Biochemist: The target is a PqqD family protein from Lachnospiraceae: MERDEKSSVTLSSSETQEHLPEGTKEENVRVFRANPNFLLREVAGESVLVPVGEAGMFENSVISLNETCSFLWKLFQEPRSAEDVIAEARKEYSDPDGEMEQGIKDFIREYLQYGLLKEE

The starting antibody Fv, numbered sequentially along each chain, is: VH: QITLKESGPTLVKPTQTLTLTCTVSGFSLTFYGVHWIRQPPGKALEWLGVILLMGAVFYNAAFMSRLTITKDNSKNQVVLTMNNMDPVDTATYYCARSMKSSPVIDYWGQGTLVTVSS VL: DIQMTQSPSSLSASVGDRVTITCKASQDIDDDLAWYQQKPGKAPKLLIYDASTRFTGVPDRFSGSGYGTDFTFTISSLQPEDIATYFCQQYYSTPQTFGQGTKLEIK

Here is the predicted structure of the unmutated complex.
Amino acid sequence: MERDEKSSVTLSSSETQEHLPEGTKEENVRVFRANPNFLLREVAGESVLVPVGEAGMFENSVISLNETCSFLWKLFQEPRSAEDVIAEARKEYSDPDGEMEQGIKDFIREYLQYGLLKEE
Amino acid sequence: QITLKESGPTLVKPTQTLTLTCTVSGFSLTFYGVHWIRQPPGKALEWLGVILLMGAVFYNAAFMSRLTITKDNSKNQVVLTMNNMDPVDTATYYCARSMKSSPVIDYWGQGTLVTVSS
Amino acid sequence: DIQMTQSPSSLSASVGDRVTITCKASQDIDDDLAWYQQKPGKAPKLLIYDASTRFTGVPDRFSGSGYGTDFTFTISSLQPEDIATYFCQQYYSTPQTFGQGTKLEIK
Repeated sequence: MERDEKSSVTLSSSETQEHLPEGTKEENVRVFRANPNFLLREVAGESVLVPVGEAGMFENSVISLNETCSFLWKLFQEPRSAEDVIAEARKEYSDPDGEMEQGIKDFIREYLQYGLLKEE
Repeated sequence: QITLKESGPTLVKPTQTLTLTCTVSGFSLTFYGVHWIRQPPGKALEWLGVILLMGAVFYNAAFMSRLTITKDNSKNQVVLTMNNMDPVDTATYYCARSMKSSPVIDYWGQGTLVTVSS
Repeated sequence: DIQMTQSPSSLSASVGDRVTITCKASQDIDDDLAWYQQKPGKAPKLLIYDASTRFTGVPDRFSGSGYGTDFTFTISSLQPEDIATYFCQQYYSTPQTFGQGTKLEIK
């Protein structure tokens, strides 16, 4: 988000500025994407991932997603970091117990283990 | 001490619905996935599915049309429901936990016998 | 599905013998293979995962090796308490699949 410098004065920090060590931070950011060999389908009001293409070795398994998991899956249709996804989730959900950040990181770890997400 | 315990044993009639409850202790369902596996008499173990941390479920597609796995984290319970039971579904049913860092199953319940008979 | 073929289906051996059981996957599973021990009427117990890593508390006489499709489980010196059925499992892909088991008996 590029702002007029005066209109963004209320922000605690700036992300657009020349003082950021762009090479070190951005090079270390892990980015994840939904495995394109799993397609999201809606069947009788239920969100389901079905394996296609190179996921043929998983063809006898089907993944049922609840609303929260479907929301997160849709965000990963584009390459995203854990921090990007946490920021988007905070727009849609409250986090009174402070568990959202760790929950999303655990989601990413688990989905990588099962081949549902890929690291880019 | 990590434990998983399946409800039962259970006798059901053909076409009836099976419901099994796995009660866990010594770990939180918010950090570990739970699998259901069955073993028909004299046959190999057969994986049914796994419920993941945030409630998504991986099903064996051979059973998905009649199988539902749900959980309640606060009650430490994972529930298997299987519709339209048939005598071929007679088996010992297990719930089991995967490791936190791997899909490897590290702890199993004692198993519960489900008999499907007229 | 990835098929797991285990051999032999049964085995008799004497205390102190070296026992070897093999498991063959129908396709490459890297090292995503576990070995379990199951005694009659008891829950299975994890012995080996990632083909060669012993689970916590598992005695040194139990070992595993392999990568790809061919895997071996070894008991270096058979003890009386090792009477059980042993089976392998792949977790490379879902559905996870199991070997048929090897029933181990003492002569």

Structural biologist: None of these binders has been made or assayed; all structures and outcomes are predictions.

Biochemist: Heavy-chain Y59 pairs backbones with target V62 and rests against S64, while light-chain S93 touches target M57. Say we introduce heavy-chain Y59L and light-chain S93Y. Gain, loss, or no real change in binding?

Structural biologist: A large predicted loss, with no reliable bound structure. Removing one ring may cost packing, or adding the other may cause crowding, but this candidate cannot separate them.

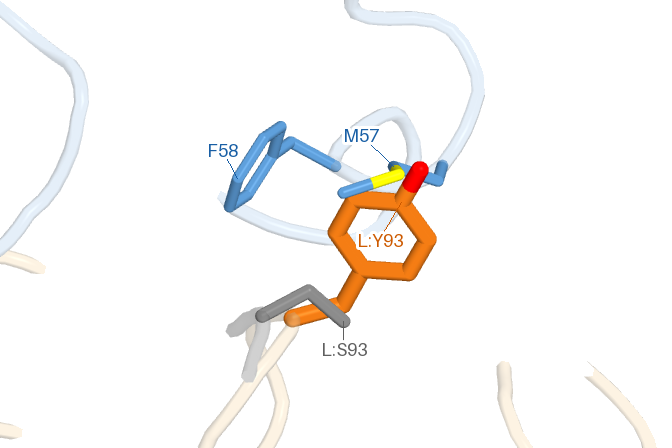
Light-chain S93Y, overlaid on the earlier pose, with the old side chain gray, the new one orange, and target M57 and F58 blue. The close-ups each come from a single predicted structure, whose polar contacts are dashed; the text follows the consensus of the predictions, so the two can differ.

Biochemist: Heavy-chain A56 sits against target C69. Light-chain T94 hydrogen-bonds to target S61 and touches Y114. Is heavy-chain A56S with light-chain T94S likely to strengthen binding?

Structural biologist: No, it is predicted to weaken it. Heavy-chain S56 meets target L65 and hydrogen-bonds to Y111, while light-chain S94 trades its old contacts for target F58. Heavy-chain M54 also shifts from target L72 to G103. The new contacts may not repay those lost.

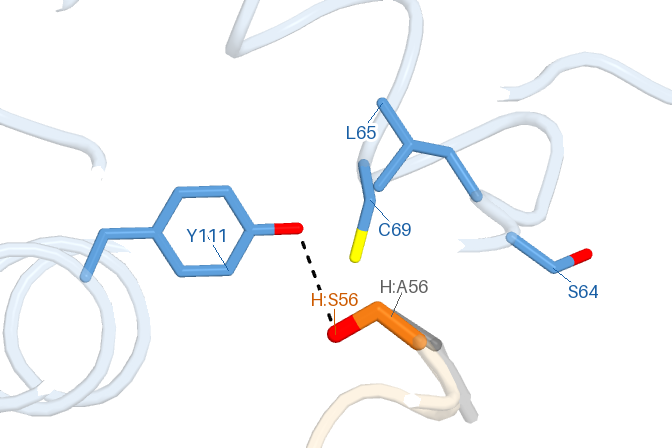
Heavy-chain A56S near target L65, C69 and Y111, with the old binder overlaid on the new pose.

Biochemist: Heavy-chain L52 lies against target E110 and Y114, and heavy-chain S98 grazes that tyrosine. Tell me if L52I with S98G compromises binding.

Structural biologist: Yes, predicted binding is badly compromised, and the complex cannot be modelled with confidence. Isoleucine's branch near the backbone may fit poorly, or glycine may loosen CDR-H3.

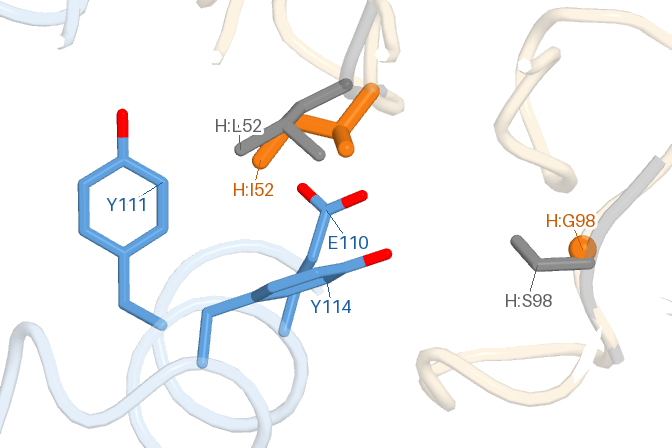
Heavy-chain L52I and S98G, overlaid on the earlier pose beside target E110, Y111 and Y114.

Biochemist: Heavy-chain A56 touches target C69, and heavy-chain S101 makes a backbone hydrogen bond to target Q113. Does a candidate with A56Q and S101D gain or lose affinity?

Structural biologist: It loses a great deal of predicted affinity. Without a dependable pose, I can only suggest that glutamine is too long for its site, or that aspartate's charge is unwelcome.

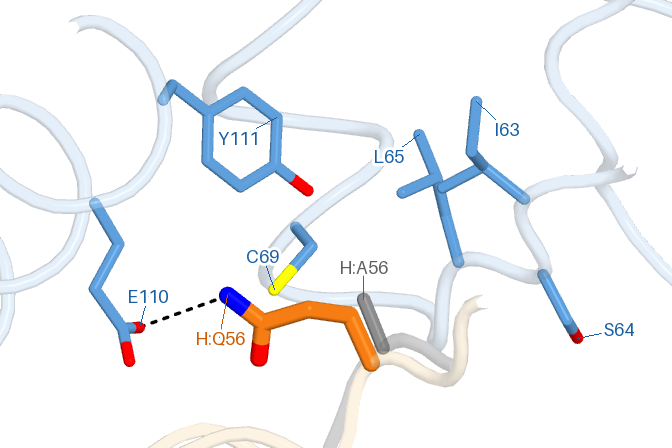
Heavy-chain A56Q among target L65, C69, E110 and Y111.

Biochemist: Heavy-chain A56G removes the methyl on target C69, and light-chain T94V removes the hydroxyl bonded to target S61. Is that candidate tighter or looser than the best design so far?

Structural biologist: Much looser in the prediction, and its placement is uncertain. Valine keeps threonine's shape without its side-chain hydrogen bond, while glycine adds flexibility. Either could be costly.

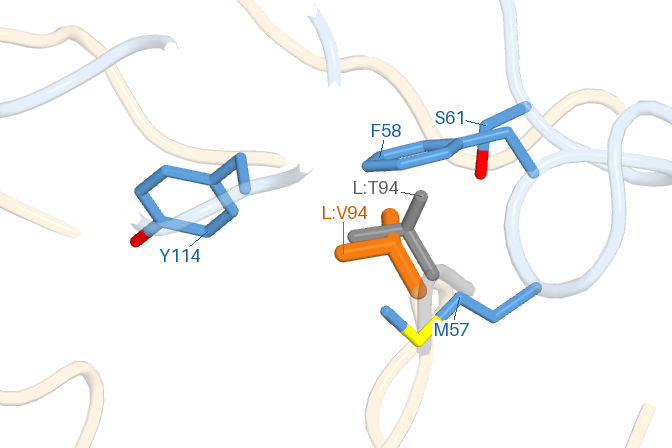
Light-chain T94V beside target M57, F58, S61 and Y114.

Biochemist: Heavy-chain F58 nestles against target I63, Y114 and L116. Say we combine F58Y with light-chain T94V, again beside target S61. Gain, loss, or no real change?

Structural biologist: A large computed loss, with no trustworthy contacts to inspect. Both candidates carrying light-chain T94V fare badly, which casts suspicion on it, although tyrosine's hydroxyl might also suit this hydrophobic patch poorly.

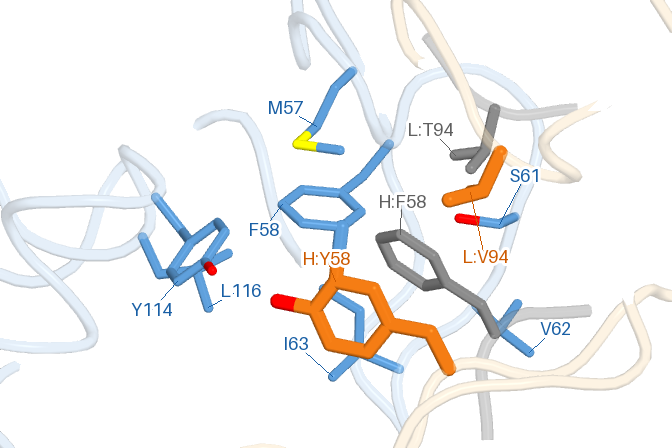
Heavy-chain F58Y and light-chain T94V near target S61, I63, Y114 and L116.

Biochemist: Is heavy-chain L52N alone, replacing the leucine against target E110 and Y114, likely to strengthen binding?

Structural biologist: No, it is expected to weaken it greatly, and no convincing pose emerges. Asparagine is close to leucine in size but polar, so this position probably depends on hydrophobic packing.

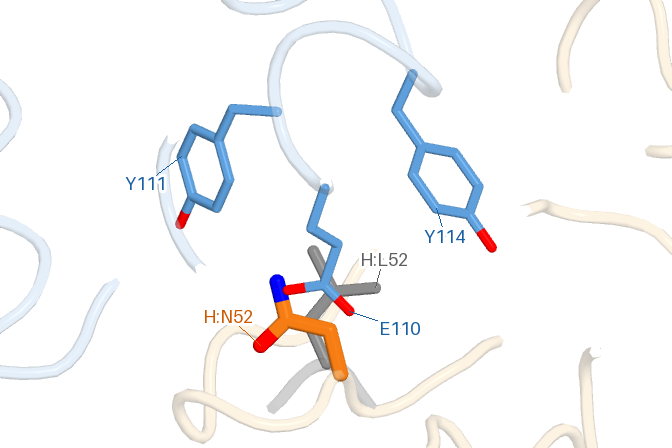
Heavy-chain L52N, overlaid on the earlier pose near target E110, Y111 and Y114.

Biochemist: Heavy-chain F31, in CDR-H1, only brushes target D106. Tell me if F31L compromises binding.

Structural biologist: It doesn't; predicted binding strengthens, making this the best design so far. The leucine only skims target S14 and D106, while heavy-chain K100 gains a backbone hydrogen bond to target Q113. A smaller residue may let the loops settle, but the local contacts explain little.

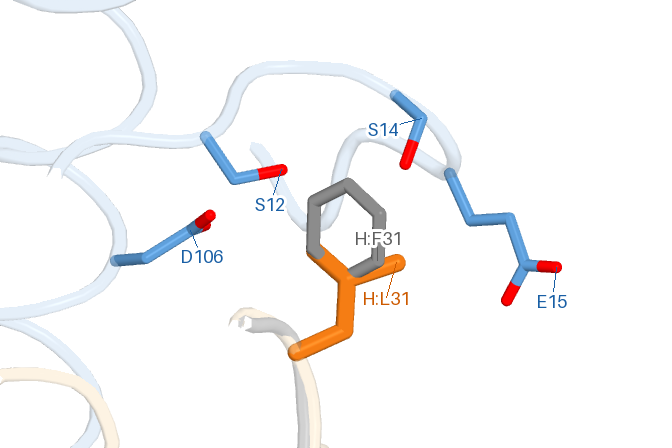
Heavy-chain F31L near target S14 and D106, with the old binder overlaid on the new pose.

Biochemist: Heavy-chain L31 now skims that edge. Heavy-chain M54 contacts target L11, L72, G103 and F107, with a backbone hydrogen bond to N66. Does adding L31K and M54L gain or lose affinity?

Structural biologist: It gains predicted affinity, and both mutations carry forward. Heavy-chain K31 forms a salt bridge with target D106, while heavy-chain L54 keeps only target F107 and the N66 bond. The charge pairing is a plausible reason, though neither mutation is isolated.

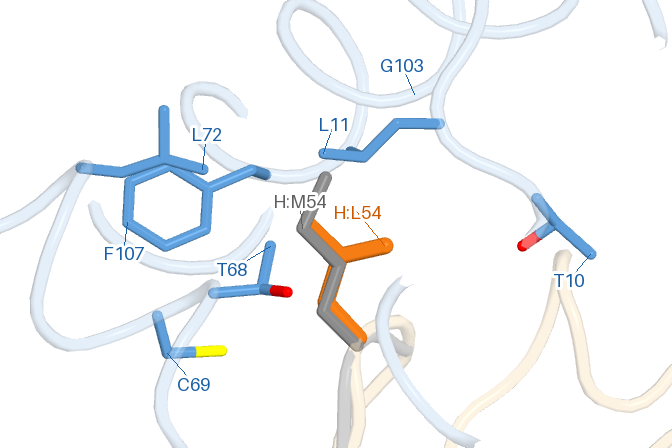
Heavy-chain M54L among target L11, L72, G103 and F107.

Biochemist: Heavy-chain K31 has that salt bridge, and heavy-chain F58 touches the target's F58, S61, I63, Y114 and L116. With K31E and F58W, is binding tighter or looser?

Structural biologist: Neither; predicted affinity roughly matches the best design so far, which stays. The glutamate loses the bridge and just grazes target R109. Tryptophan adds target F38, V62 and a hydrogen bond to S61, though some packing on target Q113 and Y114 disappears elsewhere. Gains and losses may cancel.

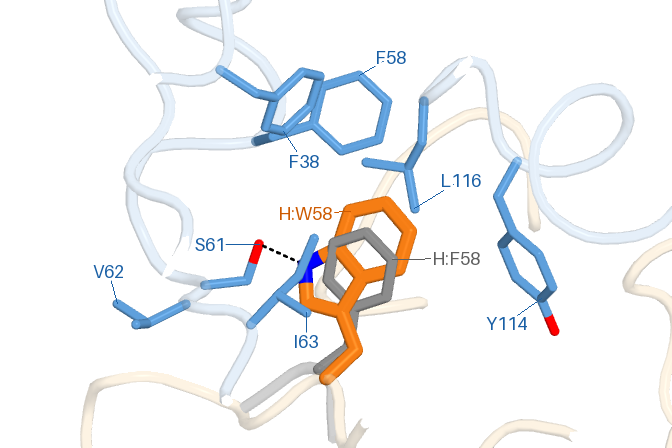
Heavy-chain F58W near target F38, S61, V62, I63 and Y114.

Biochemist: Heavy-chain L52 now touches target E110, Y111 and Y114, and heavy-chain S101 has its backbone bond to target Q113. Say we introduce L52W and S101N. Gain, loss, or no real change?

Structural biologist: A steep predicted loss, leaving the binding geometry unresolved. Tryptophan may be too bulky for leucine's place, although the asparagine could contribute.

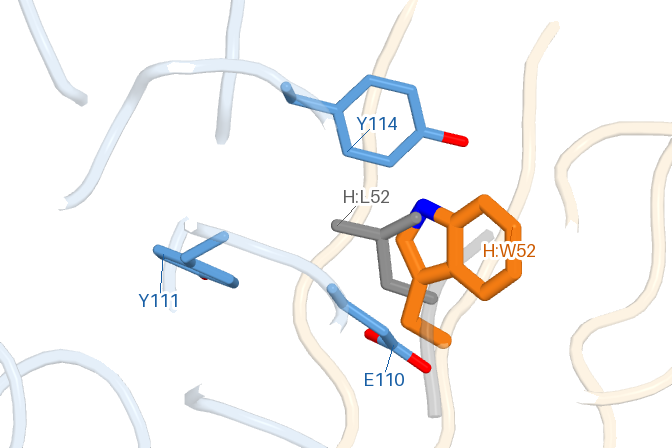
Heavy-chain L52W beside target E110, Y111 and Y114.

Biochemist: Heavy-chain L54 touches target F107 and bonds to N66, while heavy-chain V57 pairs backbones with target S64. Is L54G with V57I likely to strengthen binding?

Structural biologist: No, modelled binding weakens. Both backbone bonds survive, but packing on target F107 goes, and neighbouring heavy-chain residues lose packing on target C69, S61 and S64. The leucine plausibly helps seat CDR-H2, though isoleucine may share the blame.

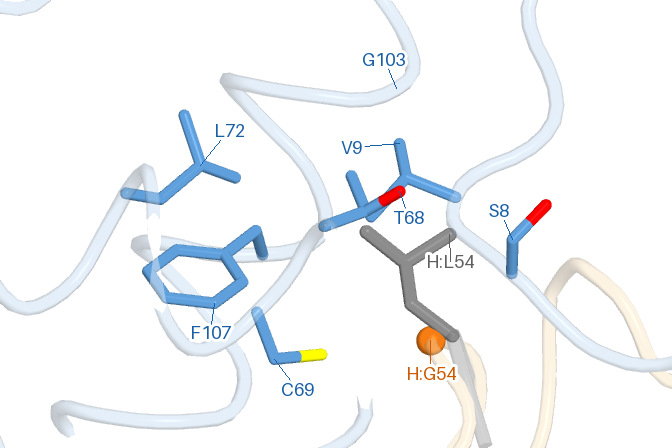
Heavy-chain L54G near target C69, L72, G103 and F107.

Biochemist: Heavy-chain A56 is tucked against target L65 and C69. Tell me if A56E alone compromises binding.

Structural biologist: Yes, severely, according to the prediction. Glutamate still touches target C69 and hydrogen-bonds to Y111, but lies close to the negative E110. Heavy-chain V50, L52 and F58 also lose some packing. Charge repulsion and extra bulk probably outweigh the new bond.

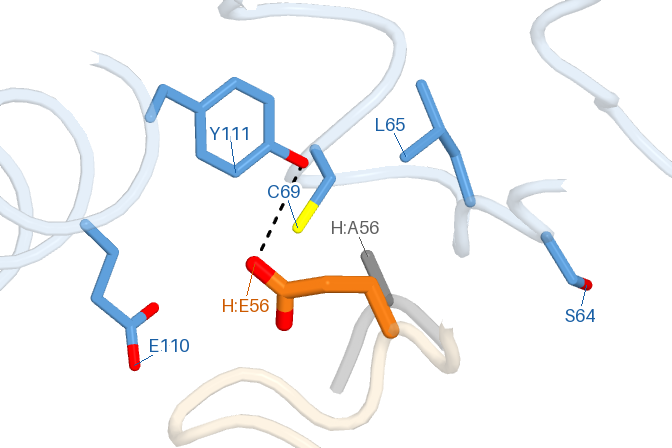
Heavy-chain A56E among target L65, C69, E110 and Y111.

Biochemist: Heavy-chain F58 still covers the patch around target I63, Y114 and L116, and heavy-chain P103 rests on target Q113 and Y114. Does F58L with P103T gain or lose affinity?

Structural biologist: It gains computed affinity and becomes the best design so far. Heavy-chain L58 keeps only target I63 and Y114, while threonine retains proline's partners. Those contacts don't explain the gain; an easier fit for leucine or a less constrained CDR-H3 is possible.

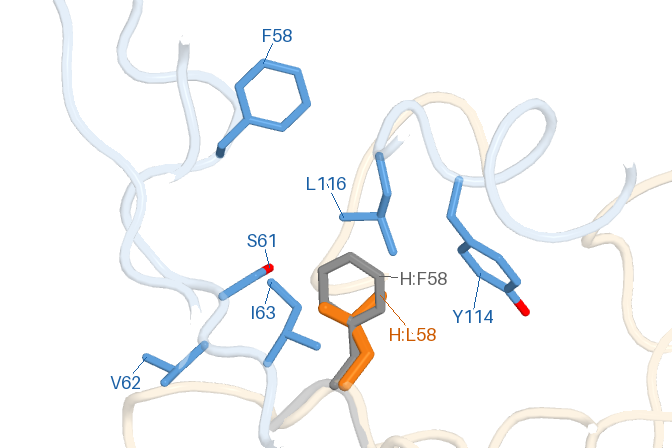
Heavy-chain F58L beside target F58, I63, Y114 and L116.

Biochemist: Heavy-chain K100 makes a backbone hydrogen bond to target Q113. Is the K100Q candidate tighter or looser?

Structural biologist: Neither; predicted affinity is about the same, so lysine stays. Glutamine keeps that bond and adds a backbone bond to target R109. With contacts running through the backbone, side-chain identity may matter little.

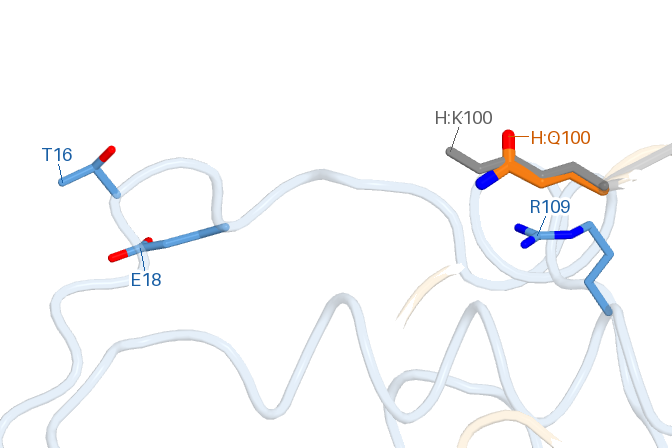
Heavy-chain K100Q near target T16, E18 and R109.

Biochemist: Which design comes out best overall?

Structural biologist: The one with heavy-chain F31K, M54L, F58L and P103T. Its interface is confidently modelled, and it is predicted to bind far better than the start: VH: QITLKESGPTLVKPTQTLTLTCTVSGFSLTKYGVHWIRQPPGKALEWLGVILLLGAVLYNAAFMSRLTITKDNSKNQVVLTMNNMDPVDTATYYCARSMKSSTVIDYWGQGTLVTVSS VL: DIQMTQSPSSLSASVGDRVTITCKASQDIDDDLAWYQQKPGKAPKLLIYDASTRFTGVPDRFSGSGYGTDFTFTISSLQPEDIATYFCQQYYSTPQTFGQGTKLEIK

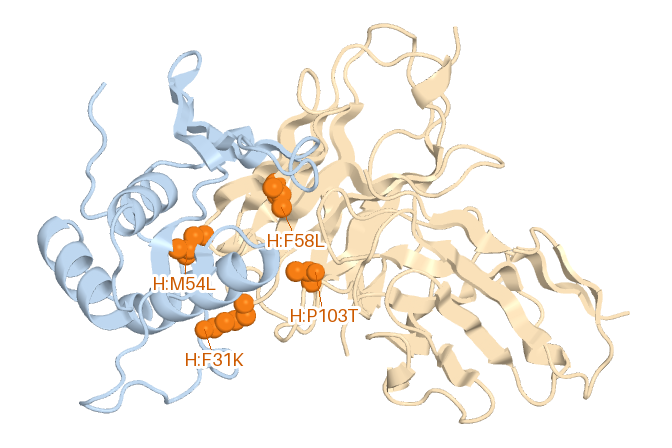
The whole final complex, with the target pale blue, the binder pale orange, and side chains that differ from the start as orange spheres.

Biochemist: What does this target want from a binder?

Structural biologist: The predictions favor an interface built on CDR-H2. Heavy-chain V57 and Y59 pair backbones with the target strand at S64 and V62, while nonpolar side chains meet the neighbouring surface. On the heavy chain, that means leucine at 52 against target E110, Y111 and Y114, a hydrophobic residue such as leucine at 54 against target F107, and alanine at 56 against target L65 and C69. Leucine suffices at heavy-chain 58, at least alongside threonine at 103.

Around that core, they favor heavy-chain lysine at 31 near target D106, and light-chain T94 bonded to target S61, though both inferences rest on paired mutations. They argue most directly against asparagine at heavy-chain 52 and glutamate at 56. Paired mutations also suggest avoiding other replacements at those positions, glycine at heavy-chain 54, and changes to light-chain T94.